Designing a minibinder for an Actinoplanes DUF3168 protein

An exposed beta sheet poses a mixed chemical problem: aromatic and aliphatic side chains lie among polar and charged ones, and a binder must accommodate them side by side. Here the sheet belongs to a DUF3168 domain-containing protein from Actinoplanes, and the binder has 86 residues.

Target sequence: MITEHAAPVLAALRGIANPALTVSDGPADPQNPPDLPYVVPYISIDVPDAVSFEEAYDKVTCTIAVHSVAGNSDAVRRVADRVLAALLGLRPVIPGRDCSRIRRVDGQPPDWDRSTGRLLVWQVDVFEYETLPG

Starting binder: GPRRLRVRARADADIDGRRVRADVDVDARRLRRDSDDDEYYRVPRNSTLTTPDGVLRPRRGYARRRGGTLTVIFFFPPRSIFVRIR

Structure prediction before any mutation:
């Protein structure tokens, strides 16, 4: 279930080109971080409780938190714009499910972190889409 | 103003791809209500997540309540932690 919902989102992010955008699979290793800039997607689905078997066919919501990471605010905003261009309005294709378009529902504006001894700037954008059996 | 939601629960959290049992104290403000069963919240900085490894205090988050389930995302750049509360 989660793999099917995550795949089209990851494909869209990994498909960003000219230039390509580094997509980290999970948190960056603080001992060996990717070269800036990069993004870290966190993807989860909301699956209804198994209170009845009919609920296995109910609405599924996929939530995507994308962290954009760069060395300054202008750079992080440019990365976040590329993420928005790749995801906003995209209608994922999942066999056996009717999918909504991806929308942005929340986020965190650029914020600074110097705890590692260098300045990193982070932005979070949260996206959602929904699926139904179909 | 918007409705406030304060929830204390023991729940599973997804941390670094691992499922961890945690005590969660969520303090959230309603952003939007699409129906009685579809509500959306902003999570300001007053929430905590207590794991076997310690207490995490997110700077911000987002939550959605659908039916009887609250799905919460806590932001800890460069990571987010998802929690589901029934």
């Amino acid at each position: 279930m989660i793999t099917e919902h995550a795949a089209p989102v990851l494909a869209a992010l990994r498909g960003i080109a000219n230039p390509a955008l580094t997509v980290s699979d999970g948190p960056a290793d603080p001992q060996n971080p990717p070269d800036l800039p990069y993004v870290v997607p966190y993807i989860s689905i909301d699956v209804p409780d198994a209170v009845s078997f009919e609920e296995a066919y109910d609405k599924v919501t996929c939530t995507i938190a994308v962290h954009s990471v760069a060395g300054n605010s202008d750079a992080v905003r440019r990365v976040a714009d590329r993420v928005l261009a790749a995801l906003l309005g995209l209608r994922p294709v999942i066999p056996g499910r009717d999918c909504s378009r991806i929308r942005r529902v929340d986020g965190q504006p650029p914020d600074w972190d110097r705890s590692t001894g260098r300045l990193l700037v982070w932005q979070v954008d949260v996206f959602e889409y929904e699926t139904l059996p179909g | 103003g918007p409705r406030r939601l304060r929830v204390r629960a023991r729940a599973d959290a997804d941390i670094d791809g691992r499922r961890v049992r945690a005590d969660v104290d969520v303090d959230a403000r309603r952003l939007r209500r699409d129906s009685d069963d579809d509500e959306y919240y902003r999570v300001p900085r007053n929430s905590t997540l207590t794991t076997p490894d310690g207490v995490l205090r997110p700077r911000r988050g987002y939550a959605r309540r659908r039916g009887g389930t609250l799905t919460v995302i806590f932001f800890f750049p460069p990571r987010s932690i998802f929690v589901r509360i029934r």

All structures and outcomes below are computed predictions, and none has been checked by experiment.

Binder T71, on strand 7, only grazes target D46. What does T71->R do?

The variant ranks higher than the start, and the edit is kept. R71 lies against target D46, while binder R64 trades its salt bridge with that residue for one with target E130. A long, positive side chain probably suits this acidic area.

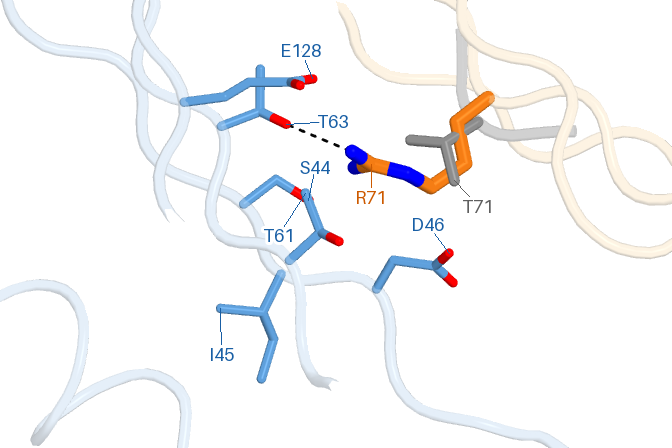
T71->R near target D46, T61 and T63, with the old side chain in gray, the new one in orange and target residues in blue. These views use one predicted model apiece and draw its polar contacts as dashes; the description keeps to bonds found in a majority of the models.

On strand 6, binder G61 makes faint contact with target D106. How does G61->H fare?

It ranks lower than the best design so far, so glycine stays. H61 forms a backbone hydrogen bond to target Q108, but binder F75 loses contact with target W122 and V126, and binder Y62 with target E128. The added side chain may unsettle neighboring packing.

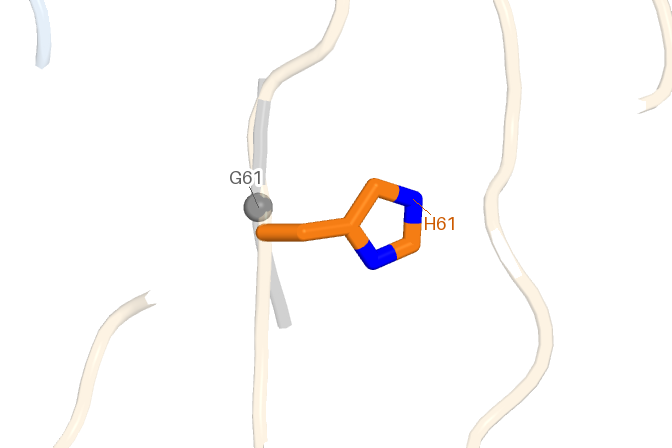
G61->H, with no target residue close enough to be drawn.

Binder S80, on strand 8, rests against target Y42 and hydrogen-bonds to H67. What follows from S80->D?

The design ranks lower, and serine remains. D80 keeps both interactions and adds packing against target H67, so its own contacts do not explain the drop. Partly burying a charge is one possible cost.

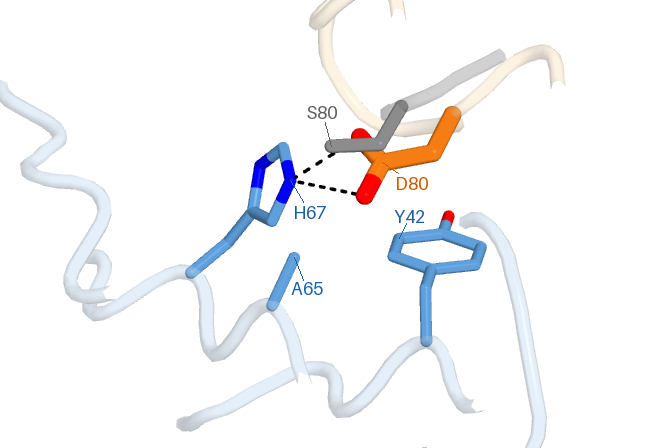
S80->D beside target Y42, A65 and H67.

Binder I73, on strand 7, sits against target T63. How does shortening it through I73->V affect the design?

This variant ranks higher and becomes the best design so far. V73 gives up that contact and merely brushes target A65. Valine is well suited to strands, but the contacts offer no clear reason for the gain.

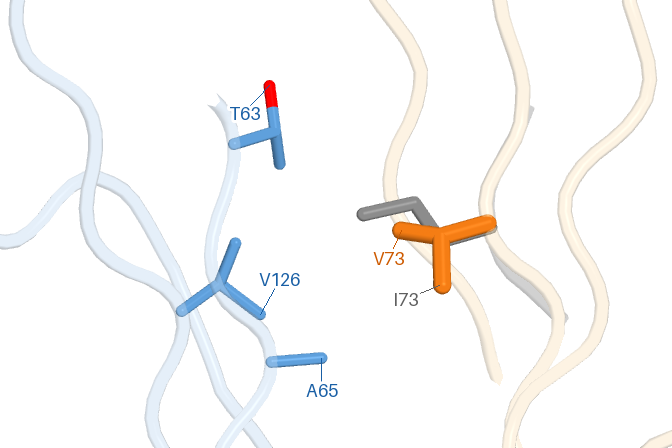
I73->V with target T63, A65 and V126.

Binder R71 now lies along target D46, forms a salt bridge with it and hydrogen-bonds to target T63. What happens with R71->N?

The result ranks lower, so arginine stays. N71 still touches target D46 but makes neither polar interaction. Like the original threonine, it probably lacks the reach and charge that suit this position.

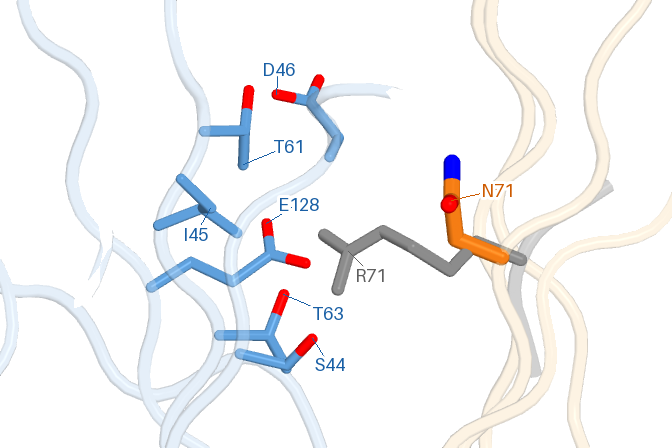
R71->N near target D46 and T63.

From strand 6, binder R60 hydrogen-bonds to the backbone of target G107. Where does R60->Q place the design?

It ranks lower and is set aside. Q60 leans on target Q108 instead, and binder F75 loses contact with target G107. Arginine's length and charge may fit better near the acidic D106 and D111 of the target.

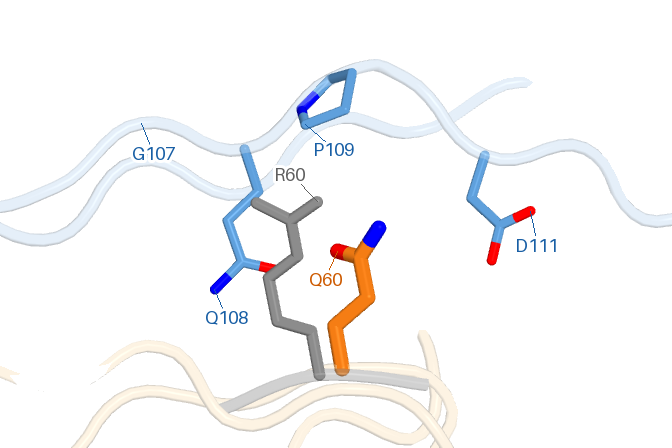
R60->Q with target G107, Q108, P109 and D111.

Binder P78, in a loop, makes a backbone hydrogen bond to target Y42. What is the effect of P78->V?

The variant ranks far higher, and the edit is carried forward. V78 preserves the hydrogen bond and adds contacts with target V69 and W122. Covering this hydrophobic patch likely helps, and removing the proline ring may also let the loop settle more comfortably.

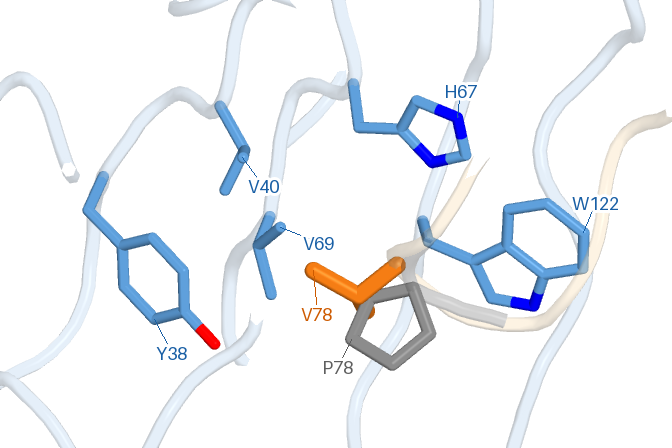
P78->V among target Y38, V40, H67, V69 and W122.

Binder D37, on strand 3, has no lasting target contact. Binder Y62, on strand 6, touches target V105, D106, V126 and E128, also hydrogen-bonding to E128. What do D37->G and Y62->L do together?

The pair ranks higher, and both edits are kept. G37 still has no stable partner, while L62 retains target V105, D106 and V126 but lets go of E128. Binder R32 gains contact with target V105, and binder D36 forms a salt bridge with target K59. Leucine may fit the valines more neatly, but neither edit can be credited alone.

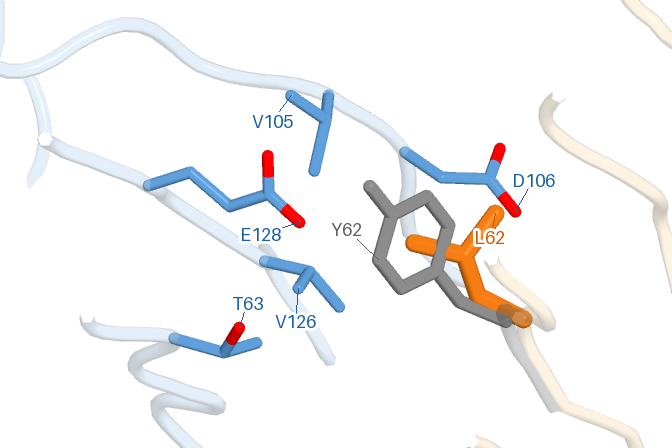
Y62->L near target V105, D106, V126 and E128.

Binder F82, on strand 8, spreads across target Y42, I43, S44 and T63. How does F82->I compare?

It ranks far lower, and phenylalanine stays. I82 manages only a glancing contact with target S44. Although hydrophobic, the shorter, branched side chain apparently cannot cover the surface that a flat ring spans.

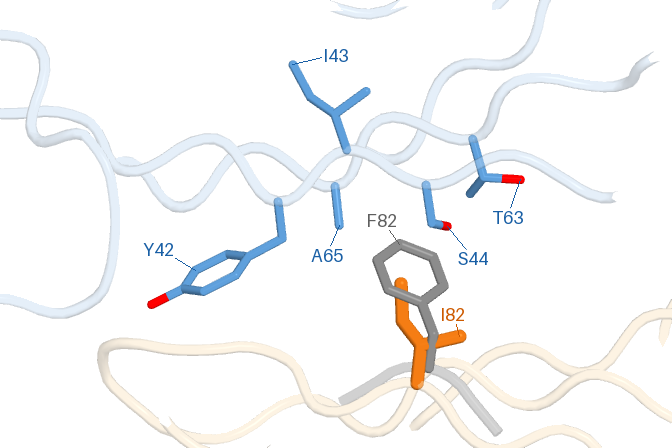
F82->I with target Y42, I43, S44 and T63.

On strand 3, binder Y40 hydrogen-bonds to target R103 and E128 and presses against V105 and E128. What comes of Y40->S?

The design ranks far lower, so the edit is dropped. S40 makes no persistent target contact, and binder R32 and L62 both lose their packing with target V105. Serine keeps a hydroxyl but is probably too short to deliver it, and it has no ring to support its neighbors.

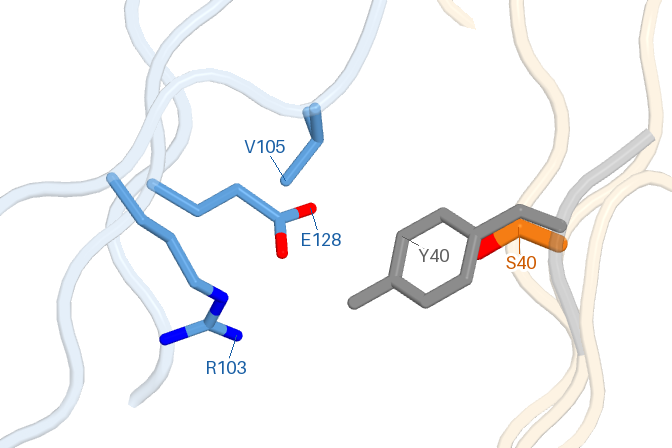
Y40->S with target R103, V105 and E128.

Binder L62 nestles against target V105, D106 and V126. What if it becomes the similarly sized asparagine, L62->N?

This variant ranks far lower, and leucine remains. N62 touches and hydrogen-bonds to target D106 but leaves both valines, while binder Y40 loses its hydrogen bond to target E128. The new polar interaction seems a poor exchange for hydrophobic packing.

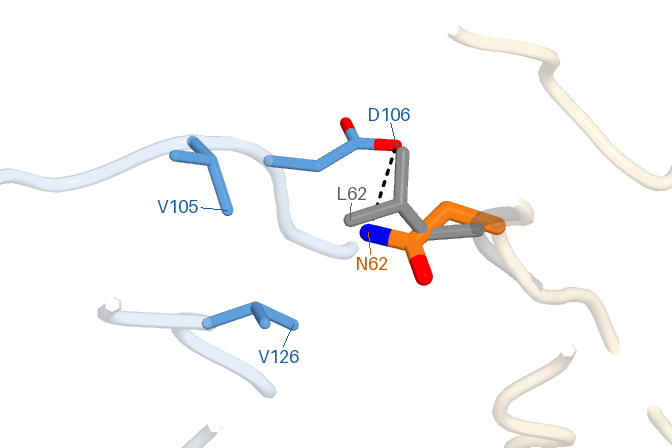
L62->N beside target V105, D106 and V126.

The ring of binder F82 covers target Y42, I43, S44 and T63. What does adding a hydroxyl through F82->Y do?

The ranking is about level, and F82 is retained. Y82 keeps the same packing and adds hydrogen bonding to the target backbone around Y42, T63 and A65. Those bonds may only repay the cost of taking the hydroxyl out of water, leaving the ring as the likely essential feature.

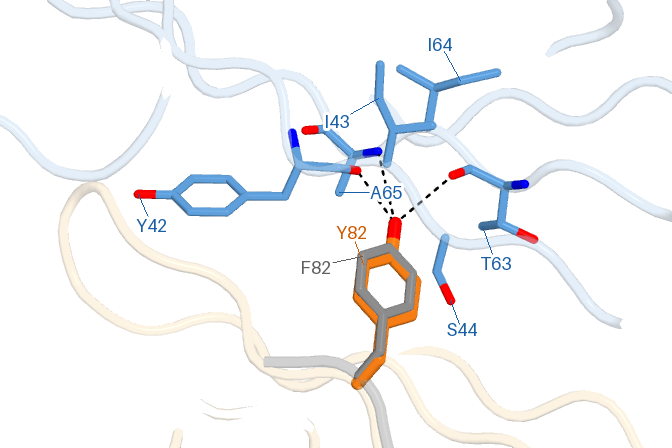
F82->Y among target Y42, I43, S44, T63 and A65.

Binder R32, on strand 2, touches target V105 and hydrogen-bonds to its backbone. How does the design respond to R32->L?

Its rank is essentially unchanged, and the edit is not adopted. L32 has no regular target partner, but neighboring binder L31 now meets target D106. That may compensate, or the arginine contacts may contribute little.

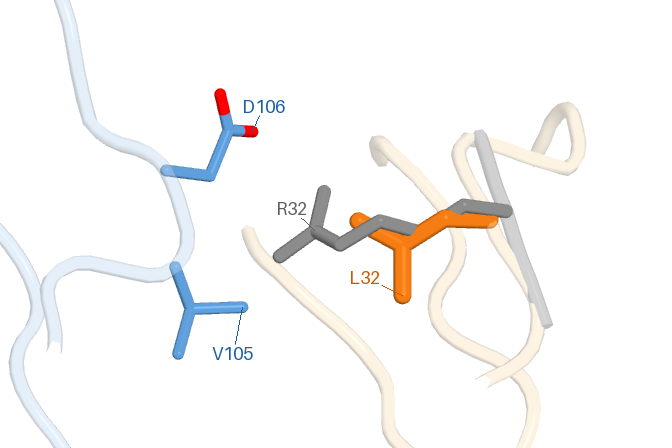
R32->L near target V105 and D106.

Binder R66, on strand 6, forms a salt bridge with target D46 and a hydrogen bond with T61, close to the like charge of target K59. Binder F76, on strand 7, skims target H67 and W122. What results from R66->L with F76->Y?

Together they rank lower, and neither is kept. L66 touches target D46 without the polar interactions, while Y76 remains as marginal as before. Losing the salt bridge may outweigh relief from repulsion, though the two edits cannot be separated.

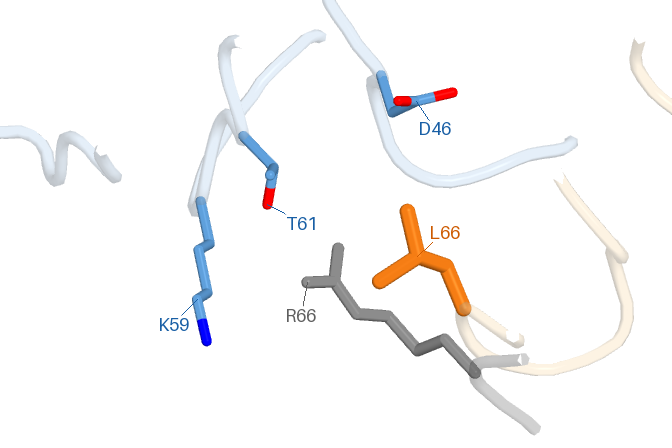
R66->L with target D46, K59 and T61.

Binder L62 contacts the target's acidic D106 as well as V105 and V126. How does L62->R turn out?

It ranks far lower than the best design so far and is discarded. R62 forms a salt bridge with target D106 and a hydrogen bond to the backbone of G107, but abandons both valines. As with asparagine, polar gains apparently fail to replace nonpolar contact.

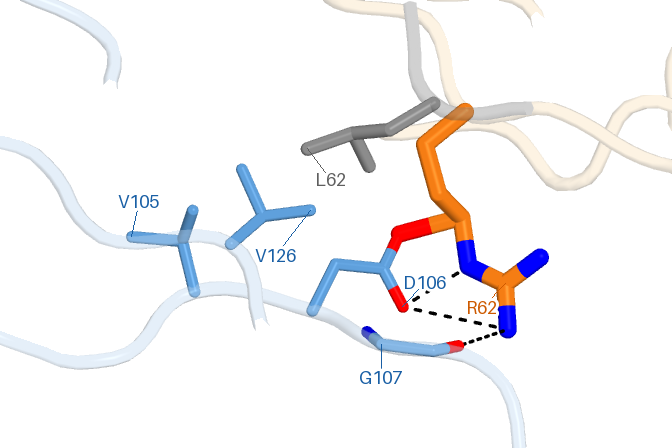
L62->R near target V105, D106, G107 and V126.

Binder S80 still touches target Y42 and hydrogen-bonds to H67. What does removing its side chain through S80->G do?

The variant ranks lower, so serine stays. G80 loses the hydrogen bond and scarcely reaches target Y42, and glycine may also loosen the strand. Together with the aspartate result, this suggests a preference for a small, neutral, polar side chain.

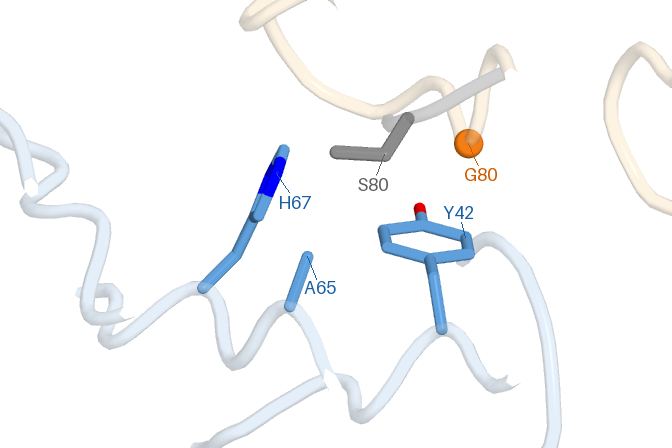
S80->G beside target Y42, A65 and H67.

The best design overall carries D37->G, Y62->L, T71->R, I73->V and P78->V. It ranks far higher than the start, and its interface is predicted with confidence.

Final binder: GPRRLRVRARADADIDGRRVRADVDVDARRLRRDSDGDEYYRVPRNSTLTTPDGVLRPRRGLARRRGGTLRVVFFFPVRSIFVRIR

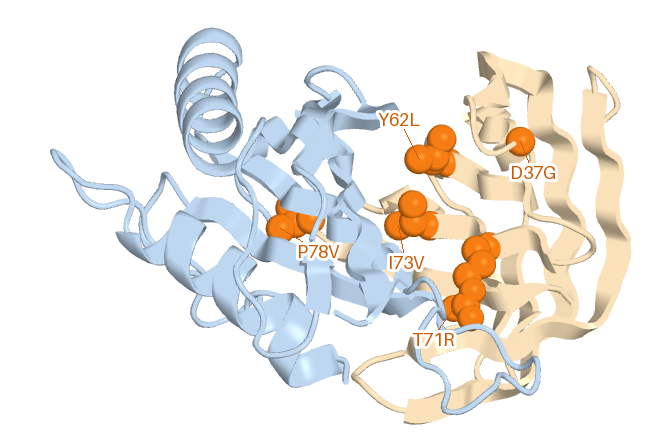
The whole final complex, with the target in pale blue, the binder in pale orange and side chains that differ from the start as orange spheres.

The predictions favor a binder that covers the sheet's nonpolar patches with well-fitting side chains. That means valine at binder position 78 near target Y38 and V69, phenylalanine or tyrosine at 82 over target Y42 through S44, and leucine at 62 against target V105 and V126. Binder Y40 combines packing with hydrogen bonds to target R103 and E128. Binder F75 covers target W122, V124 and V126, although no variant tests it.

Around these contacts, the predictions favor arginine at binder position 71 near target D46, at 60 near target D106 and G107, and less certainly at 66. Serine suits binder position 80, and valine is preferred to isoleucine at 73. They disfavor shrinking the aromatics at binder positions 40 and 82, placing asparagine or arginine at 62, adding histidine at 61, and using aspartate or glycine at 80. On this surface, an extra hydrogen bond or salt bridge is not expected to make up for lost hydrophobic packing.